The target was a protein tyrosine phosphatase from Gemmatimonadota, possibly a single domain of the full protein, and the binder was a 66-residue minibinder.

Target sequence: MGSRNVLHVTFVCTGNTCRSPMAEVIAGRIIAERGIEHVTVGSAGSAAWPGDPASDGAREATREAGLDLESHRSMPLTEEVVAASGLLLCMTGHHLRRCEELGGRGRSRLLTEMAGEEGRVDDPFGGSARVYRATFDQLVRLVGVVLDTVARDAESES

Starting binder sequence: SKRIPLKDSHALFKALMAEEGLSDPEVAKDQYKNLLHRFEGKESVAVSEFVKQFREQIRRYRGLPQ

Modelled complex:
């Protein structure tokens, strides 16, 4: 067993109550299921208050999938969070620009583009359970693709 | 103190965003939804509280101290 750098991946949205908490918990499951080593995940919000729970819709969508967001507490996106992140995965273009302003240039990517897709991950807040489930399913697909890439790259660097 | 129904708050929100110089429609959409989340479960709010929460949210968006 040799020493390895751990890549910390941070998912970024605005409030850290809907999109990025769902992405984080999805990523945690995928990491466990695929045996991905040397990758950890977290999430933050560009306008988040500290300590807020995930939204009702996000909690329900994750619960339906056998995941749990009840312990999630929101975290503001700060220079310290950006500095601690090896990769920042952003829901929309303005989250990406904010990460870059906070020192993340070269380490910040749009989640959809890194997954080889066009578009963005829209905020489901205020929408129906169907909208939250659609967003959750979108994140499962995108995060799954990105984590395969990240795991492969991390293995190459070890 | 004056209250505003949250369903009618979009015009006030747009005025506040304009005062901050934040006119990008994509940013505005996300900021409005995030602000409404602070009031989840309420039908109305004191205008002063709406403005206070808006300014705190923009401060965090700009990375200013809490």
């Amino acid at each position: 067993m040799g020493s390895r750098n751990v890549l910390h991946v941070t998912f970024v949205c605005t409030g850290n109550t809907c999109r990025s908490p769902m992405a984080e918990v999805i990523a945690g499951r995928i990491i466990a299921e695929r045996g991905i080593e040397h990758v950890t995940v977290g999430s933050a919000g560009s306008a988040a208050w500290p300590g807020d729970p995930a939204s009702d819709g996000a909690r329900e969508a994750t619960r339906e999938a056998g995941l749990d967001l009840e312990s999630h507490r929101s975290m503001p996106l700060t220079e310290e969070v950006v500095a601690a992140s090896g990769l920042l995965l952003c829901m929309t273009g303005h989250h990406l620009r904010r990460c870059e302003e906070l020192g993340g240039r070269g380490r910040s990517r749009l989640l959809t583009e890194m997954a080889g897709e066009e578009g963005r991950v829209d905020d489901p807040f205020g929408g129906s359970a169907r909208v939250y489930r659609a967003t959750f399913d979108q994140l499962v697909r995108l995060v799954g693709v990105v984590l395969d890439t990240v795991a492969r790259d991390a293995e190459s660097e070890s | 103190s004056k209250r505003i129904p949250l369903k009618d708050s979009h015009a006030l929100f747009k005025a506040l965003m304009a005062e901050e110089g934040l006119s990008d429609p994509e940013v505005a959409k996300d900021q409005y939804k995030n602000l409404l989340h602070r009031f989840e479960g309420k039908e109305s709010v004191a205008v002063s509280e709406f403005v206070k929460q808006f300014r705190e949210q923009i401060r965090r968006y700009r990375g200013l101290p809490q």

The site comprised several target loops, including those carrying T14–T17, S46–P53 and R120–F125, together with helical residues such as R19, H94 and R98. All structures and binding effects described here were computed, and none was measured in a laboratory. Each step mutated the incumbent, the best binder up to that point, and was compared with it.

## Step 1: V27Q+H37R+R38Q

All three mutations lay in binder helix 2. The starting design had no reliable placement on the target, so the original residues had no assignable contacts. Computed binding went up, and the variant became the incumbent.

Q27 rested on target H94 and Q38 on target W49. R37 hydrogen-bonded to target T17, formed a salt bridge with D123 and lay against F125. Arginine's reach and charge plausibly suited this mixed polar and aromatic patch, although the three contributions were not separated.

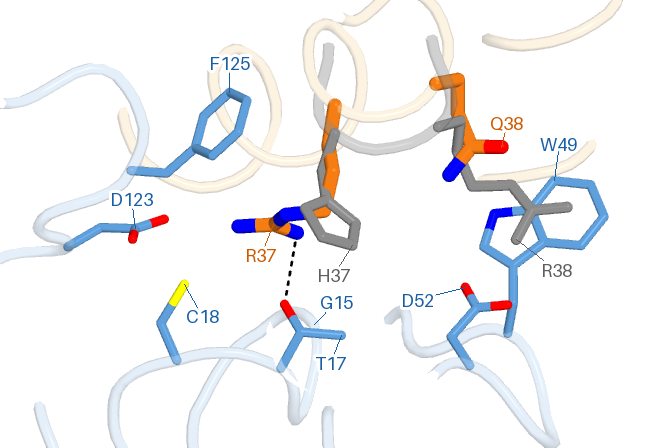
H37R+R38Q near target T17, W49, D123 and F125, with old side chains in gray, new ones in orange and target residues in blue. These views use one predicted model apiece and draw its polar contacts as dashes; only those that persist from model to model count as bonds in the text.

## Step 2: R60I

In binder helix 3, R60 lay against target W49. With isoleucine there, the design was predicted to bind worse, and the incumbent was kept. The variant could not be placed reliably, so no contacts were available to explain the decline.

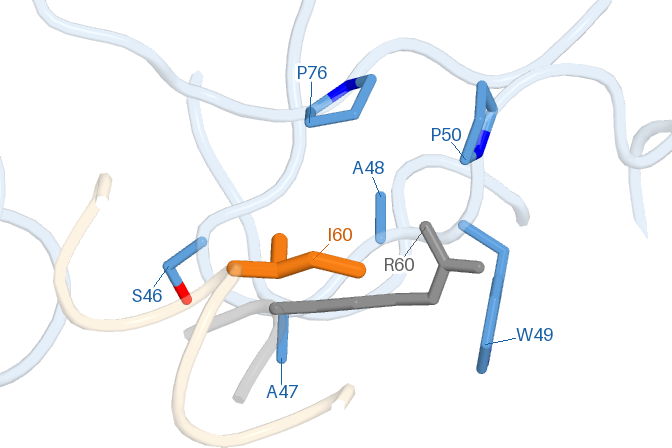
R60I beside target A47, A48, W49 and P76.

## Step 3: R37V+Q38W

This step replaced binder R37, which engaged target T17, D123 and F125, and Q38, which touched target W49. The modelled interface deteriorated sharply, lost its defined geometry and was discarded. Valine could supply neither the salt bridge nor the hydrogen bond, and tryptophan may have been too bulky beside W49.

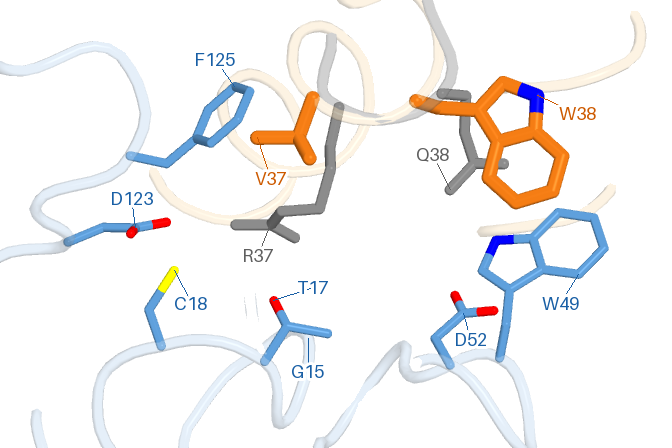
R37V+Q38W laid onto the incumbent's pose near target T17, W49, D123 and F125.

## Step 4: Q27N+D30H+R62S

Binder Q27 and D30 both contacted target H94. D30 also hydrogen-bonded to it and paired with target R19, despite the like charge of D123 nearby. Binder R62 formed a backbone hydrogen bond with target R98.

Computed binding fell steeply, and the mutations were dropped. No dependable pose emerged. Losing the carboxylate opposite R19 was a plausible cause, but the other two mutations could have contributed.

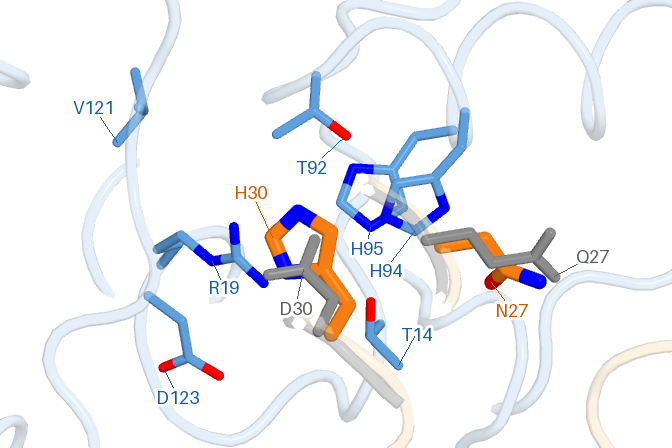
Q27N+D30H laid onto the incumbent's pose near target R19, H94 and D123.

## Step 5: K29R+R37A+Q57A

Binder K29 only grazed target D122, R37 held target T17, D123 and F125, and Q57 sat against target A47. The combination was expected to reduce affinity greatly and was rejected. Its placement was uncertain. Truncating R37 probably removed the most, though its effect was not isolated.

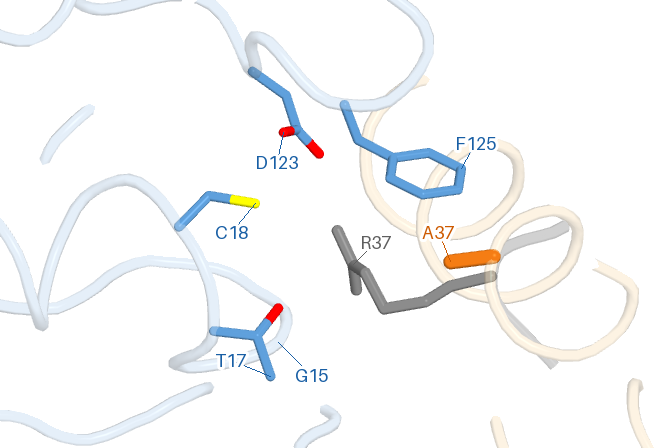
R37A laid onto the incumbent's pose near target T17, D123 and F125.

## Step 6: Y61H

Y61, in binder helix 3, packed against target S46 and R98 and shared a backbone hydrogen bond with R98. Histidine made the modelled interaction much weaker, so tyrosine stayed. The variant found no clear position on the target, suggesting that a smaller, more polar ring filled this space poorly.

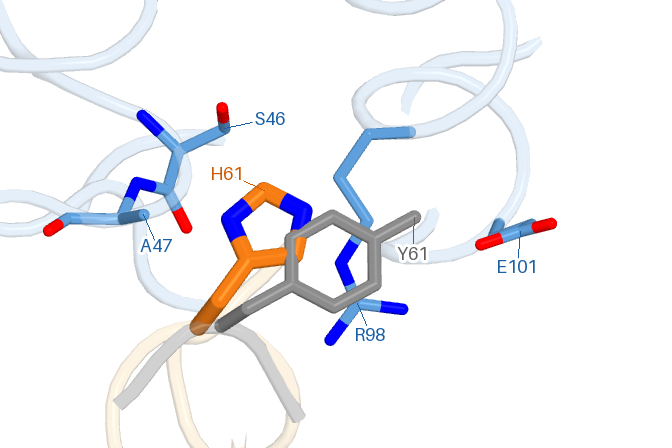
Y61H laid onto the incumbent's pose near target S46 and R98.

## Step 7: E26D+Q31F+E56Q

Binder E26 paired with target R120, hydrogen-bonded to the G93 backbone and touched T92 and H94. Binder Q31 just reached target T14 and A47, while E56 leaned on target W49.

The triple mutant was predicted to bind far worse and was set aside. Without a credible pose, the loss could not be traced to any one mutation.

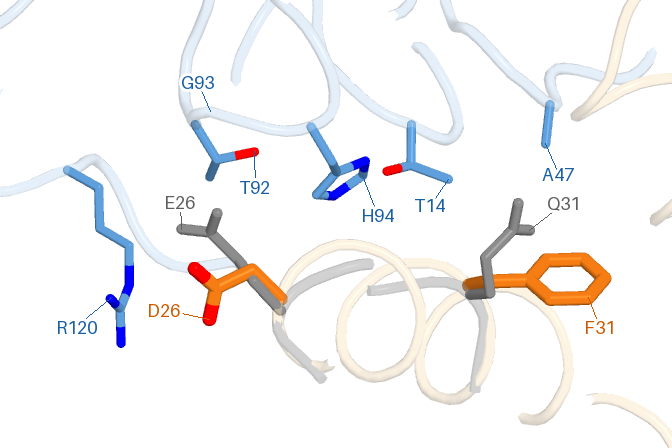
E26D+Q31F laid onto the incumbent's pose near target T14, A47, H94 and R120.

## Step 8: R37F+Q38M+R60M

Hydrophobic side chains replaced binder R37, at target T17, D123 and F125, and binder Q38 and R60, both on target W49. Computed binding went down markedly, and the incumbent stood. The binding mode was unresolved. Any added nonpolar packing apparently failed to compensate for the lost polar groups.

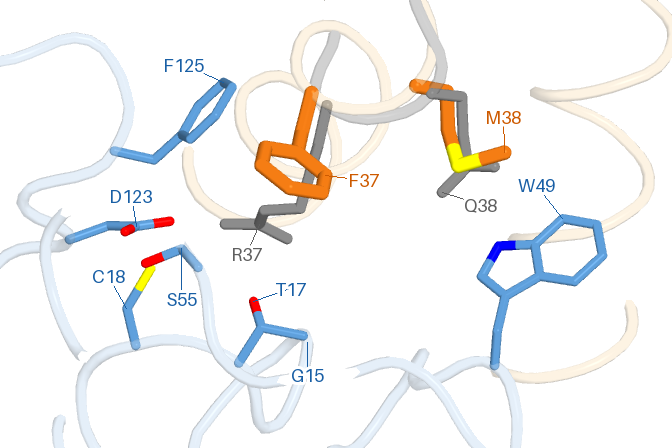
R37F+Q38M laid onto the incumbent's pose near target T17, W49, D123 and F125.

## Step 9: E26D+Q53K

Binder E26, which contacted target T92, G93, H94 and R120, was shortened, and Q53, which brushed target W49 from helix 3, became lysine. The modelled interface improved, and both mutations were carried forward.

D26 retained only the R120 salt bridge, while K53 packed against W49. Binder D30 gained contact with target T14 and binder R60 with target P50, but binder R62 lost its bond to target R98. Lysine lying along the indole ring may have helped, as may a small reseating of the binder.

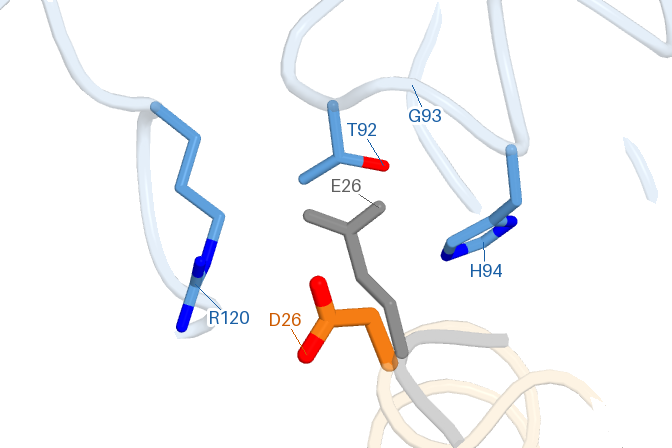
E26D near target T92, G93, H94 and R120.

## Step 10: R60I

The mutation from step 2 was repeated, with binder R60 now touching target W49 and P50. This time computed binding rose substantially, giving a new incumbent.

I60 nestled against target A47, A48, W49 and P76, a largely nonpolar patch that probably suited a compact, branched hydrocarbon. The two backgrounds differed only by E26D+Q53K, so the benefit evidently depended on one or both of those mutations.

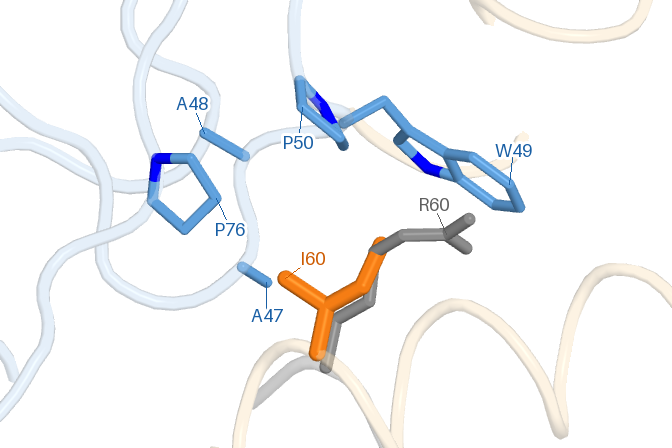
R60I among target A47, A48, W49 and P76.

## Step 11: Y61Q

Glutamine replaced binder Y61, still seated against target S46 and R98. The mutation was expected to reduce affinity severely and was not kept. As with histidine, no reliable pose remained, consistent with a need for a broad, mostly nonpolar ring.

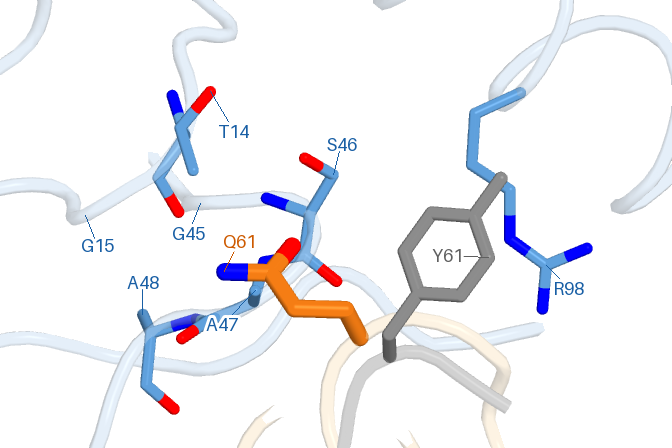
Y61Q laid onto the incumbent's pose near target S46, A47 and R98.

## Step 12: Q31F

Q31, in binder helix 2, made only marginal contact with target T14 and A47. With phenylalanine, the modelled interaction became much stronger, and the variant took over as incumbent.

F31 packed against both residues, probably filling space beside their methyl groups. Binder E56 gained a hydrogen bond to target W49 as binder Q57 lost one. The gain came despite binder D30 losing a hydrogen bond to target T14 and binder K29 approaching the like-charged target R120. E26D and Q31F had now both been adopted, casting suspicion on E56Q in step 7, although the background there was different.

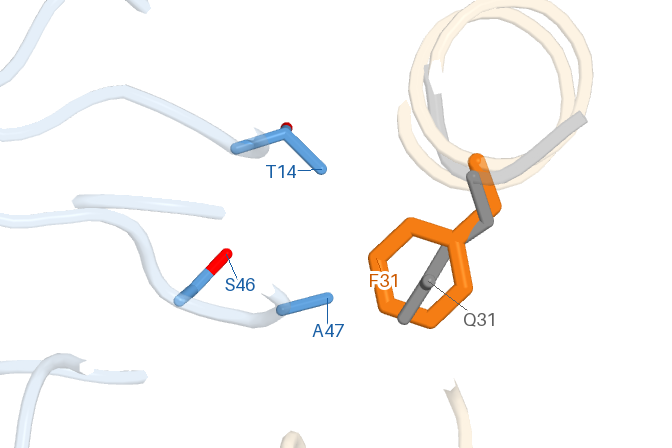
Q31F beside target T14, S46 and A47.

## Step 13: Y61F

This mutation removed the hydroxyl from binder Y61, which lay on target S46 and R98. Computed binding was essentially unchanged, and the incumbent was retained. F61 preserved both the packing and the backbone hydrogen bond. Alongside the histidine and glutamine results, this implied that the six-membered ring mattered and the hydroxyl was dispensable.

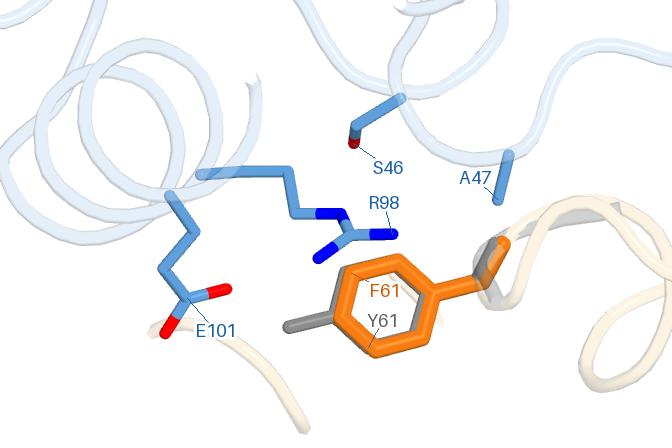
Y61F beside target S46 and R98.

## Step 14: D30Q

Binder D30 formed a salt bridge with target R19, hydrogen-bonded to H94 and packed against T14 and H94, with D123 close by. The glutamine variant was predicted to bind much worse and was rejected.

The binder shifted, leaving Q30 against target T14, G15 and A47. Binder D24 and D26 lost their salt bridges to target R97 and R120, and binder Q27 left target H94. New contacts from binder N34 to target W49 and binder I60 to target P50 did not compensate. The carboxylate seemed to anchor this end of helix 2.

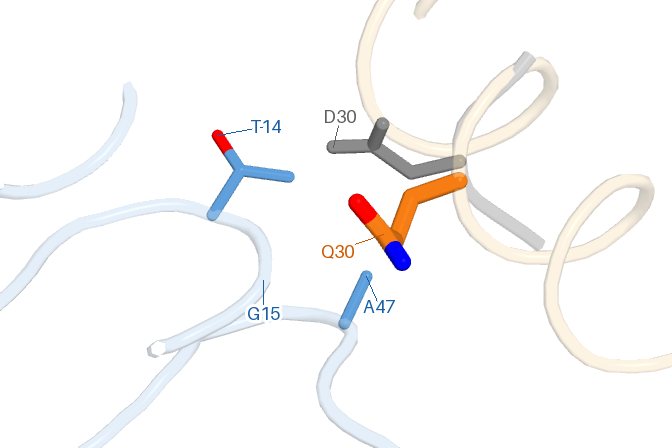
D30Q near target T14, G15 and A47, with the old binder laid onto the new pose.

## Step 15: R37I+Q38F+E40F

Binder R37 still engaged target T17 and F125, but now formed its salt bridge with D52. Binder Q38 hydrogen-bonded to target D52 and touched W49, and E40, in the following loop, lay on target F125.

The modelled interface deteriorated badly, and none of the mutations was retained. No trustworthy pose was found. Stripping both polar partners from D52 was a likely contributor.

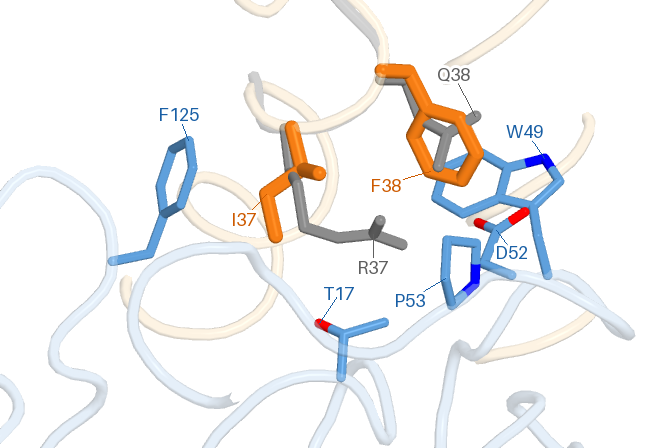
R37I+Q38F laid onto the incumbent's pose near target T17, W49, D52 and F125.

## Step 16: D30I

Isoleucine replaced binder D30, the partner of target R19, H94 and T14. Computed binding dropped heavily, leaving the incumbent in place. The variant had no settled placement. Like glutamine, isoleucine lacked a negative charge, suggesting that pairing with R19 outweighed any repulsion from target D123.

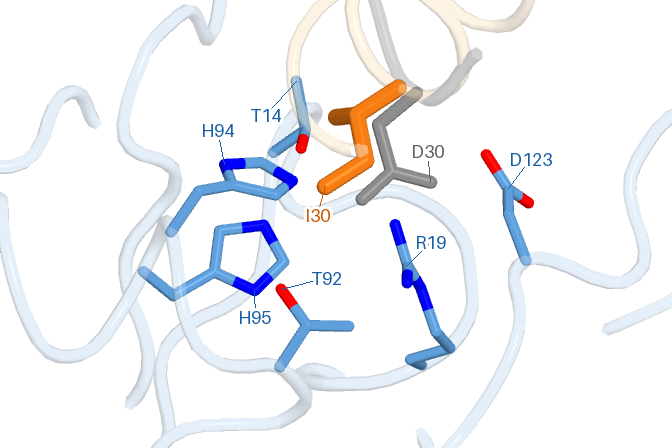
D30I laid onto the incumbent's pose near target T14, R19, H94 and D123.

## The resulting design

The best design came from step 12 and carried E26D+V27Q+Q31F+H37R+R38Q+Q53K+R60I. It was predicted to bind far better than the starting design, with a confidently modelled interface.

Final binder sequence: SKRIPLKDSHALFKALMAEEGLSDPDQAKDFYKNLLRQFEGKESVAVSEFVKKFREQIRIYRGLPQ

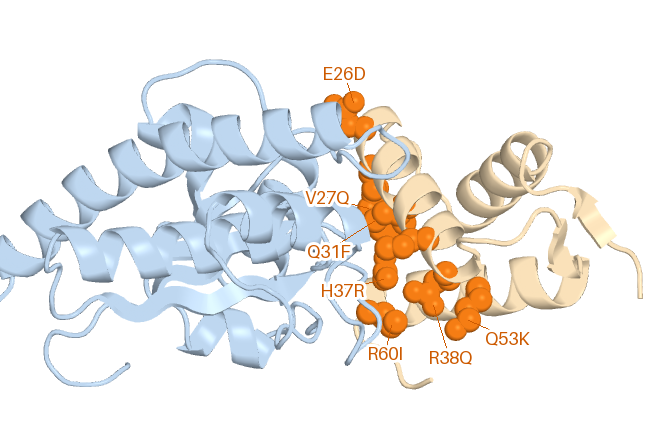
The final complex, with the target in pale blue, the binder in pale orange and side chains that differ from the start as orange spheres.

## What the predictions favored

The predictions favored a polar face on binder helix 2. Its clearest requirement was aspartate at position 30, opposite target R19 and H94, flanked by binder D24 and D26 pairing with target R97 and R120. Arginine at binder position 37 reached target T17, F125 and a nearby aspartate, with binder Q38 beside target W49 and D52. Every variant lacking R37 fared worse in the models, though each carried other mutations.

Nonpolar side chains were favored at specific binder positions: phenylalanine at 31 against target T14 and A47, tyrosine or phenylalanine at 61 against target S46 and R98, and isoleucine at 60 against target A47–W49 and P76, the last only once E26D+Q53K was present. Binder K53, E56 and Q57 completed the packing around target W49.

The predictions argued against removing the charge at binder position 30, making positions 37 and 38 hydrophobic, or placing a smaller polar residue at 61.